# Antibody contacts on a DUF5961 family protein

The target is a small, acidic protein sequence from the DUF5961 family. Its binding site spans a glutamate-rich helix, the acidic loop after it, and a turn between two strands.

Target sequence: MSNQEQTYLVRRSGERAGRLVQAQSIEEAAVAWLEVADAEDGELSVIVRPCDGHDEHCLVIDLGTGETRQC

Starting antibody Fv: VH: EVQLEESGGGLVTPGGSLRLSCAASGYTISKSDMSWVRQTPEKRLEWVAFIYWDGSKTSYPDTVKGRFTISRDDAKNTLYLQMSSLQSEDTAMYYCTRGLKITKQYWGRGTTLTVSS VL: QAVVTQESALTTSPGETVTLTCRSSTGAITRLNFANWVQEKPDHLFTGLIGATSKRMAGVPVRFSGSLIGGKAALTITGAQTEDEAIYFCALTYSGIWVFGGGTKLTVL

The predicted pose of the binder on its target:
């Protein structure tokens, strides 16, 4: 079984600069941001967009449980 | 120095009840999700309870759901696990933890529960 | 419920690179399983090493790294040291339900 990876632009909410991540979904892209982020406890809000599209998705990551939800 | 100190463990007969406590020092738990994790005599780790930082959400695996209740008293900086209908398979060392986290974890040294006839 | 499987034991030598793996009965592990690695040393000393698949926790030596390899979660110790002799557990979440692996006893000889 394989899912096609896609390139997403992920940025912290309120920031213009983001990073490119390879992921199989917007939720996975949001969590992949944590690999490079200097995140603290609590929740982290990120904006995820497919690199070749316009649709931005706002996600909140619970740093305690690993669960994500829409903003 | 952060310390999590569990207490309240002991010997209980099947069907019995017991409340575990976890006192935190050097760390204020009021802004943190907290968990209980147990280690069985076979050395397996099992997550048994989770409570959200504001107490609005709790969760449990099916093996303990309905029998165990996690709670917090942030004014006392203390986490609790109320256990009822105890079974022999609940015998374990119980650890209070600051959740499974991506930044930093704190673990207590554990308190032992033995459920035996 | 998912079963999480790890090697029961591995042996390495000081200076060697060793990789511990963690497999899920439900299929390939993804970042959404939020793989965690926890070290247990005597007597009941638990230390979190890795969260969110690859994020090293504060104070953890750089020789520890986490990754996904071939649908498994992996903990790699690059340049193992004698003090790394310990039991290593992985934990995965499935919609907020955490499941631990059985643990790998690492011997460093």
């Amino acid at each position: 079984m394989s899912n096609q990876e896609q390139t997403y632009l992920v940025r912290r909410s309120g920031e213009r600069a983001g990073r490119l991540v390879q992921a199989q979904s917007i939720e996975e892209a949001a969590v992949a941001w944590l690999e490079v982020a200097d995140a603290e406890d609590g929740e982290l809000s990120v904006i995820v967009r497919p690199c070749d599209g316009h649709d931005e998705h706002c996600l909140v990551i619970d740093l305690g449980t690993g669960e994500t939800r829409q903003c | 120095e952060v310390q999590l100190e569990e207490s309240g463990g002991g010997l209980v007969t099947p069907g019995g009840s017991l409340r575990l406590s976890c006192a935190a020092s050097g760390y204020t738990i009021s802004k943190s999700d907290m968990s209980w994790v147990r280690q069985t005599p076979e050395k397996r780790l099992e997550w048994v309870a989770f409570i959200y930082w504001d107490g609005s959400k709790t969760s449990y695996p099916d093996t303990v759901k309905g029998r165990f209740t996690i709670s917090r008293d942030d004014a006392k900086n203390t986490l609790y696990l109320q256990m009822s209908s105890l079974q022999s398979e609940d015998t374990a060392m119980y650890y209070c933890t600051r959740g499974l986290k991506i930044t930093k974890q704190y673990w207590g040294r554990g308190t032992t529960l033995t459920v035996s006839s | 419920q998912a079963v999480v499987t790890q090697e029961s034991a591995l042996t390495t030598s000081p200076g060697e690179t060793v990789t511990l793996t963690c497999r899920s009965s439900t299929g390939a592990i993804t970042r959404l399983n939020f793989a965690n690695w926890v070290q247990e040393k005597p007597d009941h000393l638990f230390t979190g090493l890795i969260g969110a698949t690859s994020k090293r926790m504060a104070g953890v030596p750089v020789r520890f790294s986490g990754s996904l390899i071939g649908g498994k979660a992996a903990l790699t110790i690059t340049g193992a040291q004698t003090e790394d002799e310990a039991i290593y557990f992985c934990a995965l979440t499935y919609s907020g339900i955490w499941v631990f692996g059985g643990g790998t006893k690492l011997t460093v000889l």

All structures and outcomes here are computed predictions, not measurements. Numbering is sequential along each chain. Antibody residues are marked heavy or light, and all others belong to the target. Each design modifies the current lead, initially the starting Fv, and its substitutions carry forward only if it takes the lead.

## The acidic loop and the turn

Design 1 combines heavy R98V, light A28E and light S54T. Heavy R98 forms a salt bridge with target D41, light S54 grazes E35, and light A28 has no stable contact. With these substitutions, predicted affinity decreases. Light T54 gains a hydrogen bond to E35 and light E28 brushes S2, but heavy V98 loses the bridge, which may outweigh those gains.

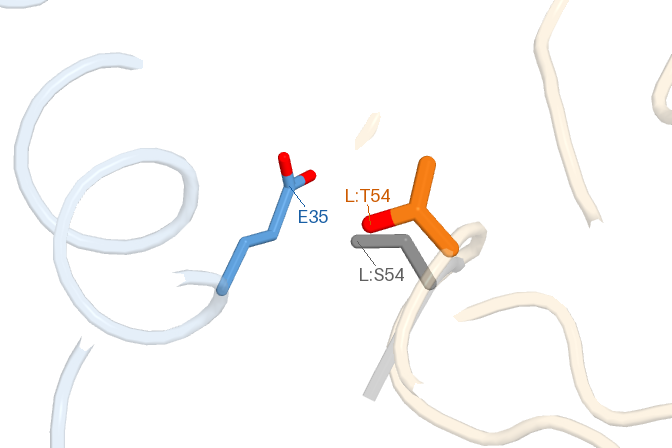
Light S54T beside target E35, with the old side chain gray, the new one orange and target residues blue. Each close-up shows one of several predicted models, with close polar atoms joined by dashes; a bond that most other predictions lack is treated as absent in the text.

Design 2 pairs heavy Y52R with heavy G99M. The tyrosine hydrogen-bonds to target E43 and D62, while the glycine has no lasting contact. Modelled binding shows a gain, and this becomes the current lead. Heavy R52 forms salt bridges with both carboxylates, while heavy M99 finds no partner. Charge pairing is the likelier cause, though neither substitution is tested alone.

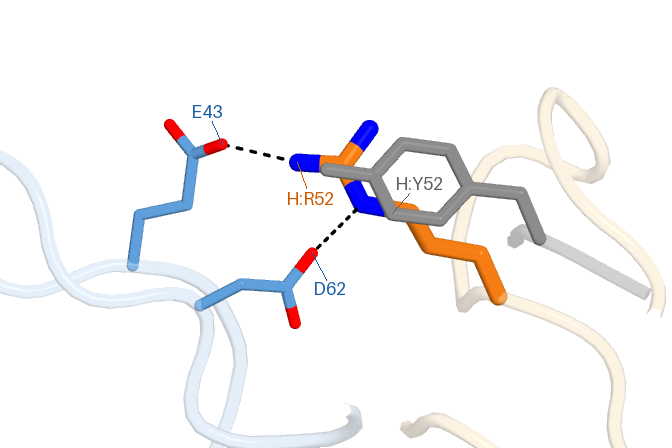
Heavy Y52R with target E43 and D62.

Design 3 makes heavy K101L, replacing a lysine that only skims target E40, D41, L63 and G64. Predicted affinity is greatly improved, and the substitution is kept. Leucine packs against L63, and their backbones share a hydrogen bond. A nonpolar side chain probably settles against this turn more readily than a charged one.

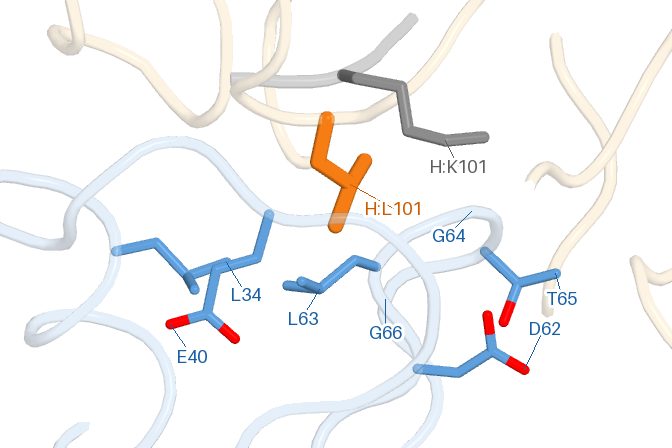
Heavy K101L among target L34, E40 and D62 through G66.

## The helix and its neighbouring loops

Design 4 combines heavy D33R, light L32F and light G96S. Heavy D33 rests on target G64 near the like-charged D62, light L32 covers E27, E28 and V31, and light G96 grazes T65 and E67. Affinity is expected to fall sharply. Heavy R33 bonds to the G64 backbone and light S96 stays marginal, but light F32 loses E27 and heavy R52 loses its D62 bridge. Adjacent arginines may repel, or the ring may fit poorly.

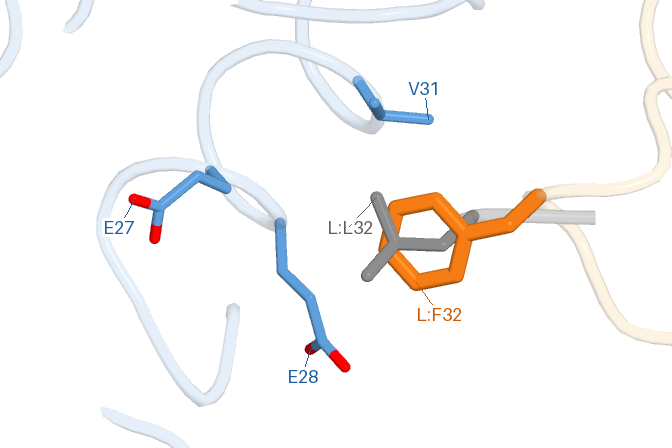
Light L32F against target E27, E28 and V31.

Design 5 pairs light A52Y with light K55L. The alanine touches target L34, and the lysine hydrogen-bonds to the A37 backbone. Computed binding shows a large loss relative to the current lead. Light Y52 adds packing and hydrogen bonds along the helix, but leucine cannot replace the lysine's bond, and heavy T103 releases A39 and E40. The helix contacts may come at the acidic loop's expense.

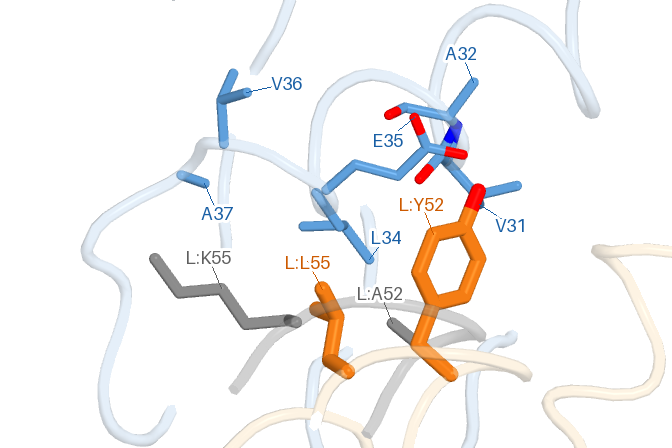
Light A52Y and light K55L near target V31, A32 and L34 through A37.

Design 6 makes heavy S32F, light L32G and light T93I. Heavy S32 hydrogen-bonds to target D41, light L32 lies on the helix, and light T93 brushes T65. Predicted affinity is compromised. Heavy F32 packs against D41 and G42, and light I93 against T65. However, glycine gives up the helix contact and heavy R98 loses its D41 bridge, either of which could explain the decline.

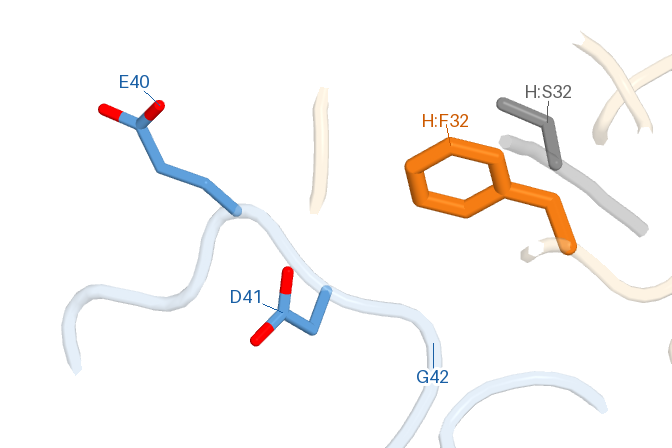
Heavy S32F beside target E40, D41 and G42.

Design 7 combines heavy L101F, light R31V and light F34T. Heavy L101 holds target L63, light R31 bridges to E28 and E35 and bonds to the Q22 backbone, and light F34 contacts V31, L34 and G66. Affinity is predicted to decrease. Heavy F101 covers more of the turn, but light V31 retains only packing and light T34 scarcely reaches the target. The shorter light-chain residues plausibly cost more than the new ring adds.

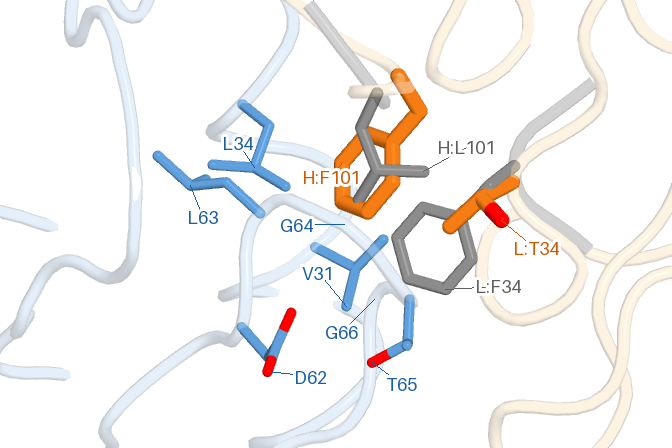
Heavy L101F and light F34T with target V31, L34 and D62 through G66.

Design 8 makes heavy S32D, heavy L100F and heavy L101R. Beforehand, the serine bonds to target D41, heavy L100 skims the acidic loop and turn, and heavy L101 holds L63. The modelled result is a loss of binding. Heavy D32 and heavy F100 make no stable contact, while heavy R101 leaves L63 for D41. As with the earlier lysine, a charge here seems unsuited to the turn.

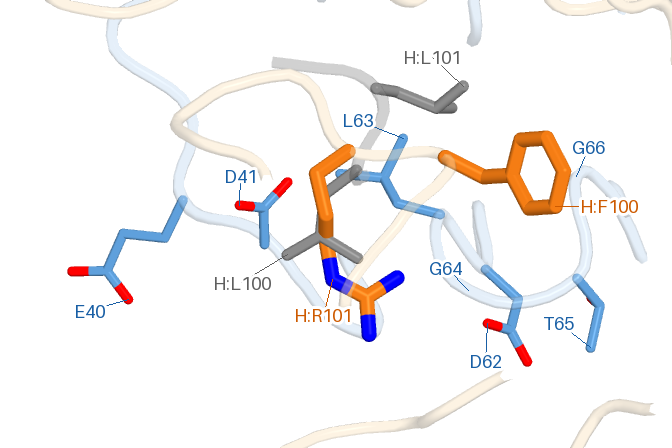
Heavy L101R and heavy L100F near target E40, D41 and D62 through G66.

Design 9 pairs heavy F50S with light K55E, replacing residues that pack against target T65 and bond to the A37 backbone, respectively. Predicted affinity is severely compromised. Both contacts vanish, as do heavy-chain bonds to E40 and D41. Serine is probably too small to reach, and glutamate faces an already negative surface.

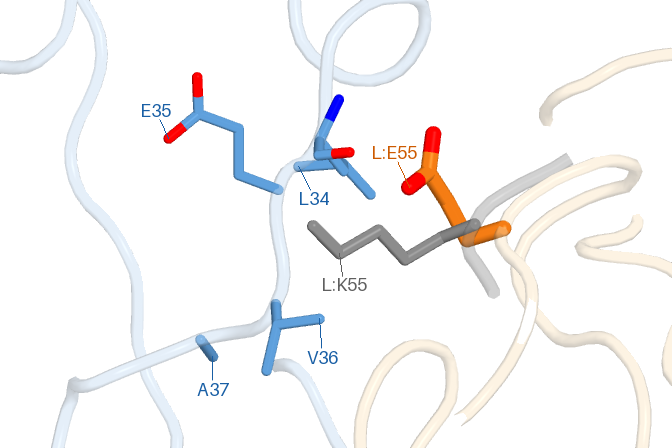
Light K55E beside target L34 through A37.

## Where the helix meets the turn

Design 10 combines heavy T103S, light N33D and light F34Y. Heavy T103 touches target A39 and bonds to the E40 backbone, light N33 has no regular partner, and light F34 sits against V31, L34 and G66. Affinity is expected to increase, making this the current lead. Light Y34 keeps the ring's packing and adds a hydrogen bond to the G66 backbone. Heavy S103 retains the E40 bond, and light D33 remains unengaged. The added hydroxyl is a plausible contributor, but its effect is not isolated.

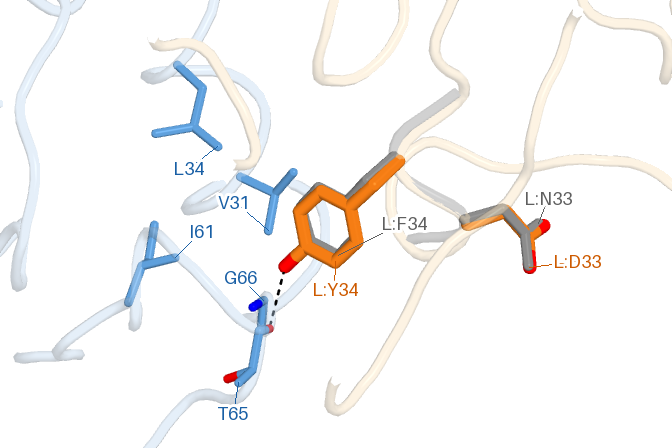
Light F34Y and light N33D with target V31, L34, I61, T65 and G66.

Design 11 makes heavy D33S, light R31E and light S95T. Heavy D33 lies near target D62, light R31 engages Q22, E28 and A32, and light S95 hydrogen-bonds to T65 and E67. Computed binding shows a large loss. Heavy S33 and light E31 barely reach the target, and light T95 packs against E67 without either bond. Repulsion from E28 and the missing bonds may both matter.

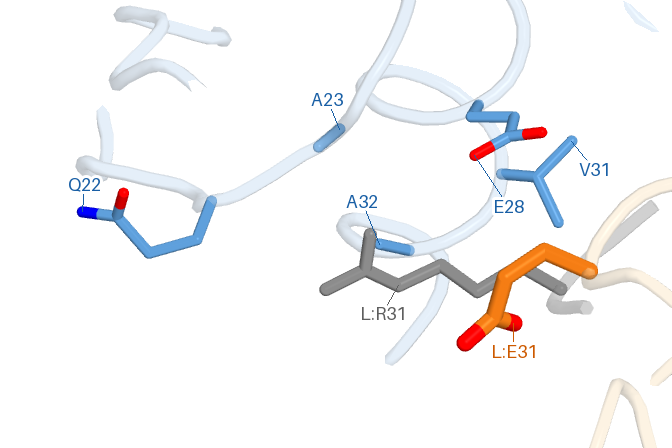
Light R31E among target Q22, A23, E28, V31 and A32.

Design 12 makes light L32E alone, where leucine rests on target E27, E28 and V31. Predicted affinity is greatly reduced. The glutamate only grazes those residues, probably because it trades nonpolar packing for a negative charge beside two others.

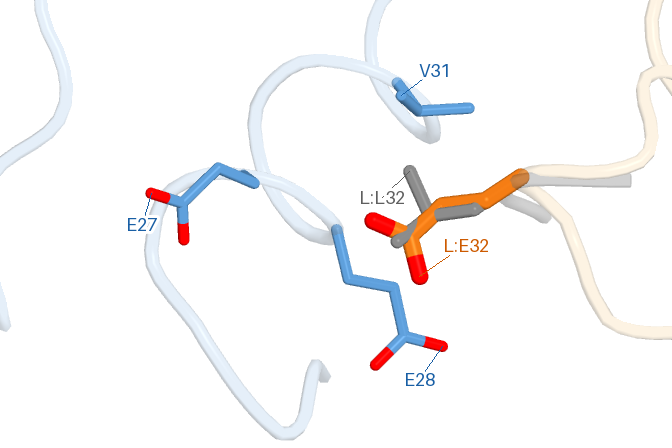
Light L32E against target E27, E28 and V31.

Design 13 pairs heavy L101Y with light Y94R. Heavy L101 packs along the turn and shares a backbone bond with target L63, while light Y94 covers G66 and E67. Affinity is predicted to drop steeply. Heavy Y101 exchanges the L63 bond for bonds to the T65 and G66 backbones, light R94 loses contact, and light S95 loses its E67 bond. A looser hold around E67 may be responsible.

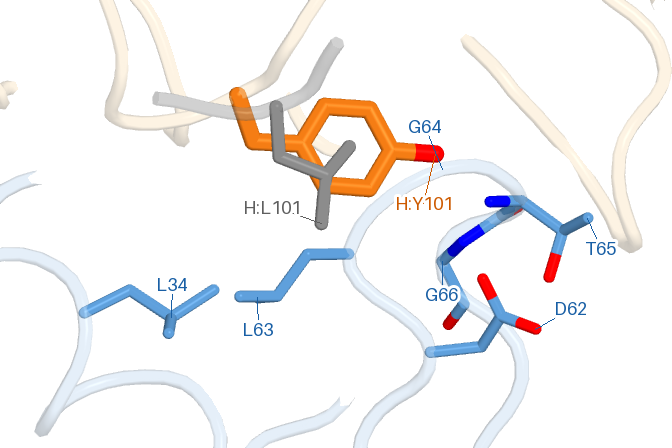
Heavy L101Y with target L34 and D62 through G66.

## Light-chain contacts on the helix and strands

Design 14 makes light R31Y. The arginine bridges to target E28, bonds to the Q22 backbone and touches A32. Modelled binding is about level with the current lead, which stays. Tyrosine packs against E28, V31 and A32 and bonds to E28 through its own backbone, apparently offsetting the lost salt bridge.

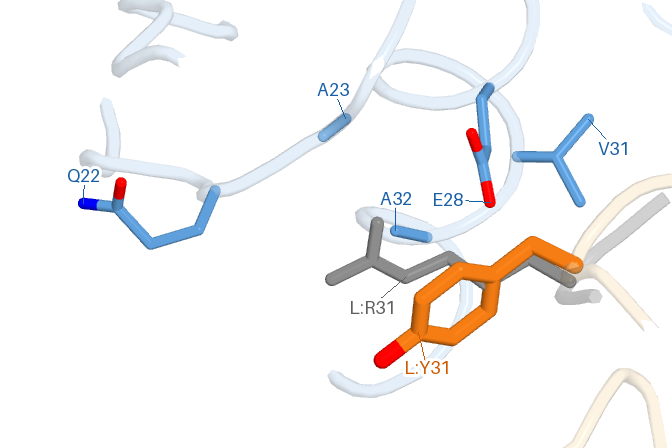
Light R31Y among target Q22, A23, E28, V31 and A32.

Design 15 combines heavy L100Y with light R31F, replacing a leucine on target G64 and that same arginine. Predicted affinity is essentially unaltered, and neither substitution is kept. Light F31 packs against E28 and A32. Heavy Y100 extends to D41 and L63, while heavy L101 loses G64 and G66, so gains and losses may cancel.

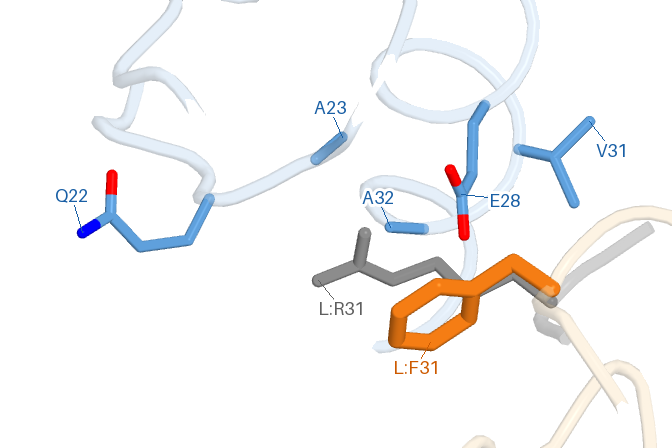
Light R31F among target Q22, A23, E28, V31 and A32.

Design 16 makes light S95D. The serine hydrogen-bonds to target E67 and pairs backbones with T65. Affinity is expected to decrease greatly. Both bonds disappear, and the aspartate sits near the E67 carboxylate, suggesting charge repulsion.

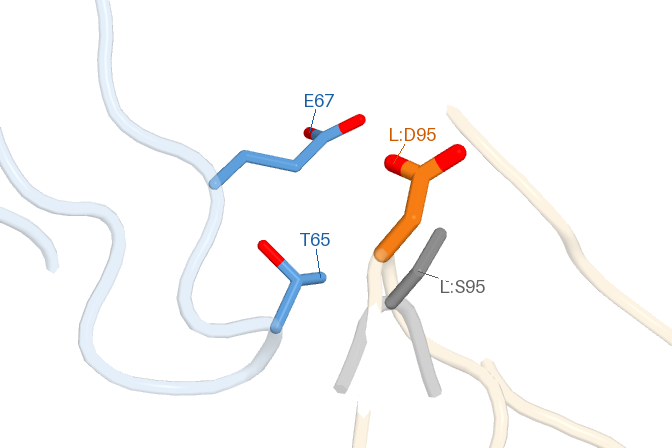
Light S95D beside target T65 and E67.

## The whole interface

Design 10 is the best overall, with predicted binding far better than the starting Fv's. It carries heavy Y52R, G99M, K101L and T103S, plus light N33D and F34Y.

Final sequence: VH: EVQLEESGGGLVTPGGSLRLSCAASGYTISKSDMSWVRQTPEKRLEWVAFIRWDGSKTSYPDTVKGRFTISRDDAKNTLYLQMSSLQSEDTAMYYCTRMLLISKQYWGRGTTLTVSS VL: QAVVTQESALTTSPGETVTLTCRSSTGAITRLDYANWVQEKPDHLFTGLIGATSKRMAGVPVRFSGSLIGGKAALTITGAQTEDEAIYFCALTYSGIWVFGGGTKLTVL

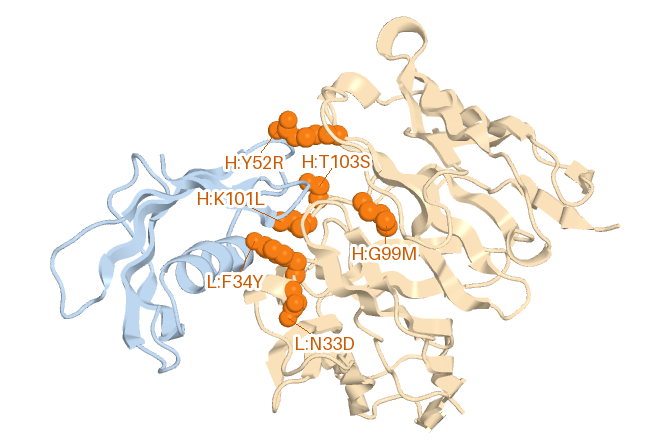
The final complex, with the target pale blue, the antibody pale orange and side chains that differ from the start as orange spheres.

The predictions favor positive charges facing the target's carboxylates: heavy R52 at D62, heavy K57 at E67 and heavy R98 at D41. For packing, they favor leucine at heavy 101 against L63, leucine at light 32 against the helix, and a ring at light 34 spanning V31, L34 and G66. Hydrogen bonds from light Y34, light K55, light S95 and heavy S103 complete the interface, mostly through the target's backbone. Light 31 accepts arginine or an aromatic ring.

They most clearly disfavor acidic side chains at light 32 and light 95, with similar but less direct evidence at light 31 and light 55. They also tend to disfavor extra bulk that comes at the cost of existing hydrogen bonds or salt bridges.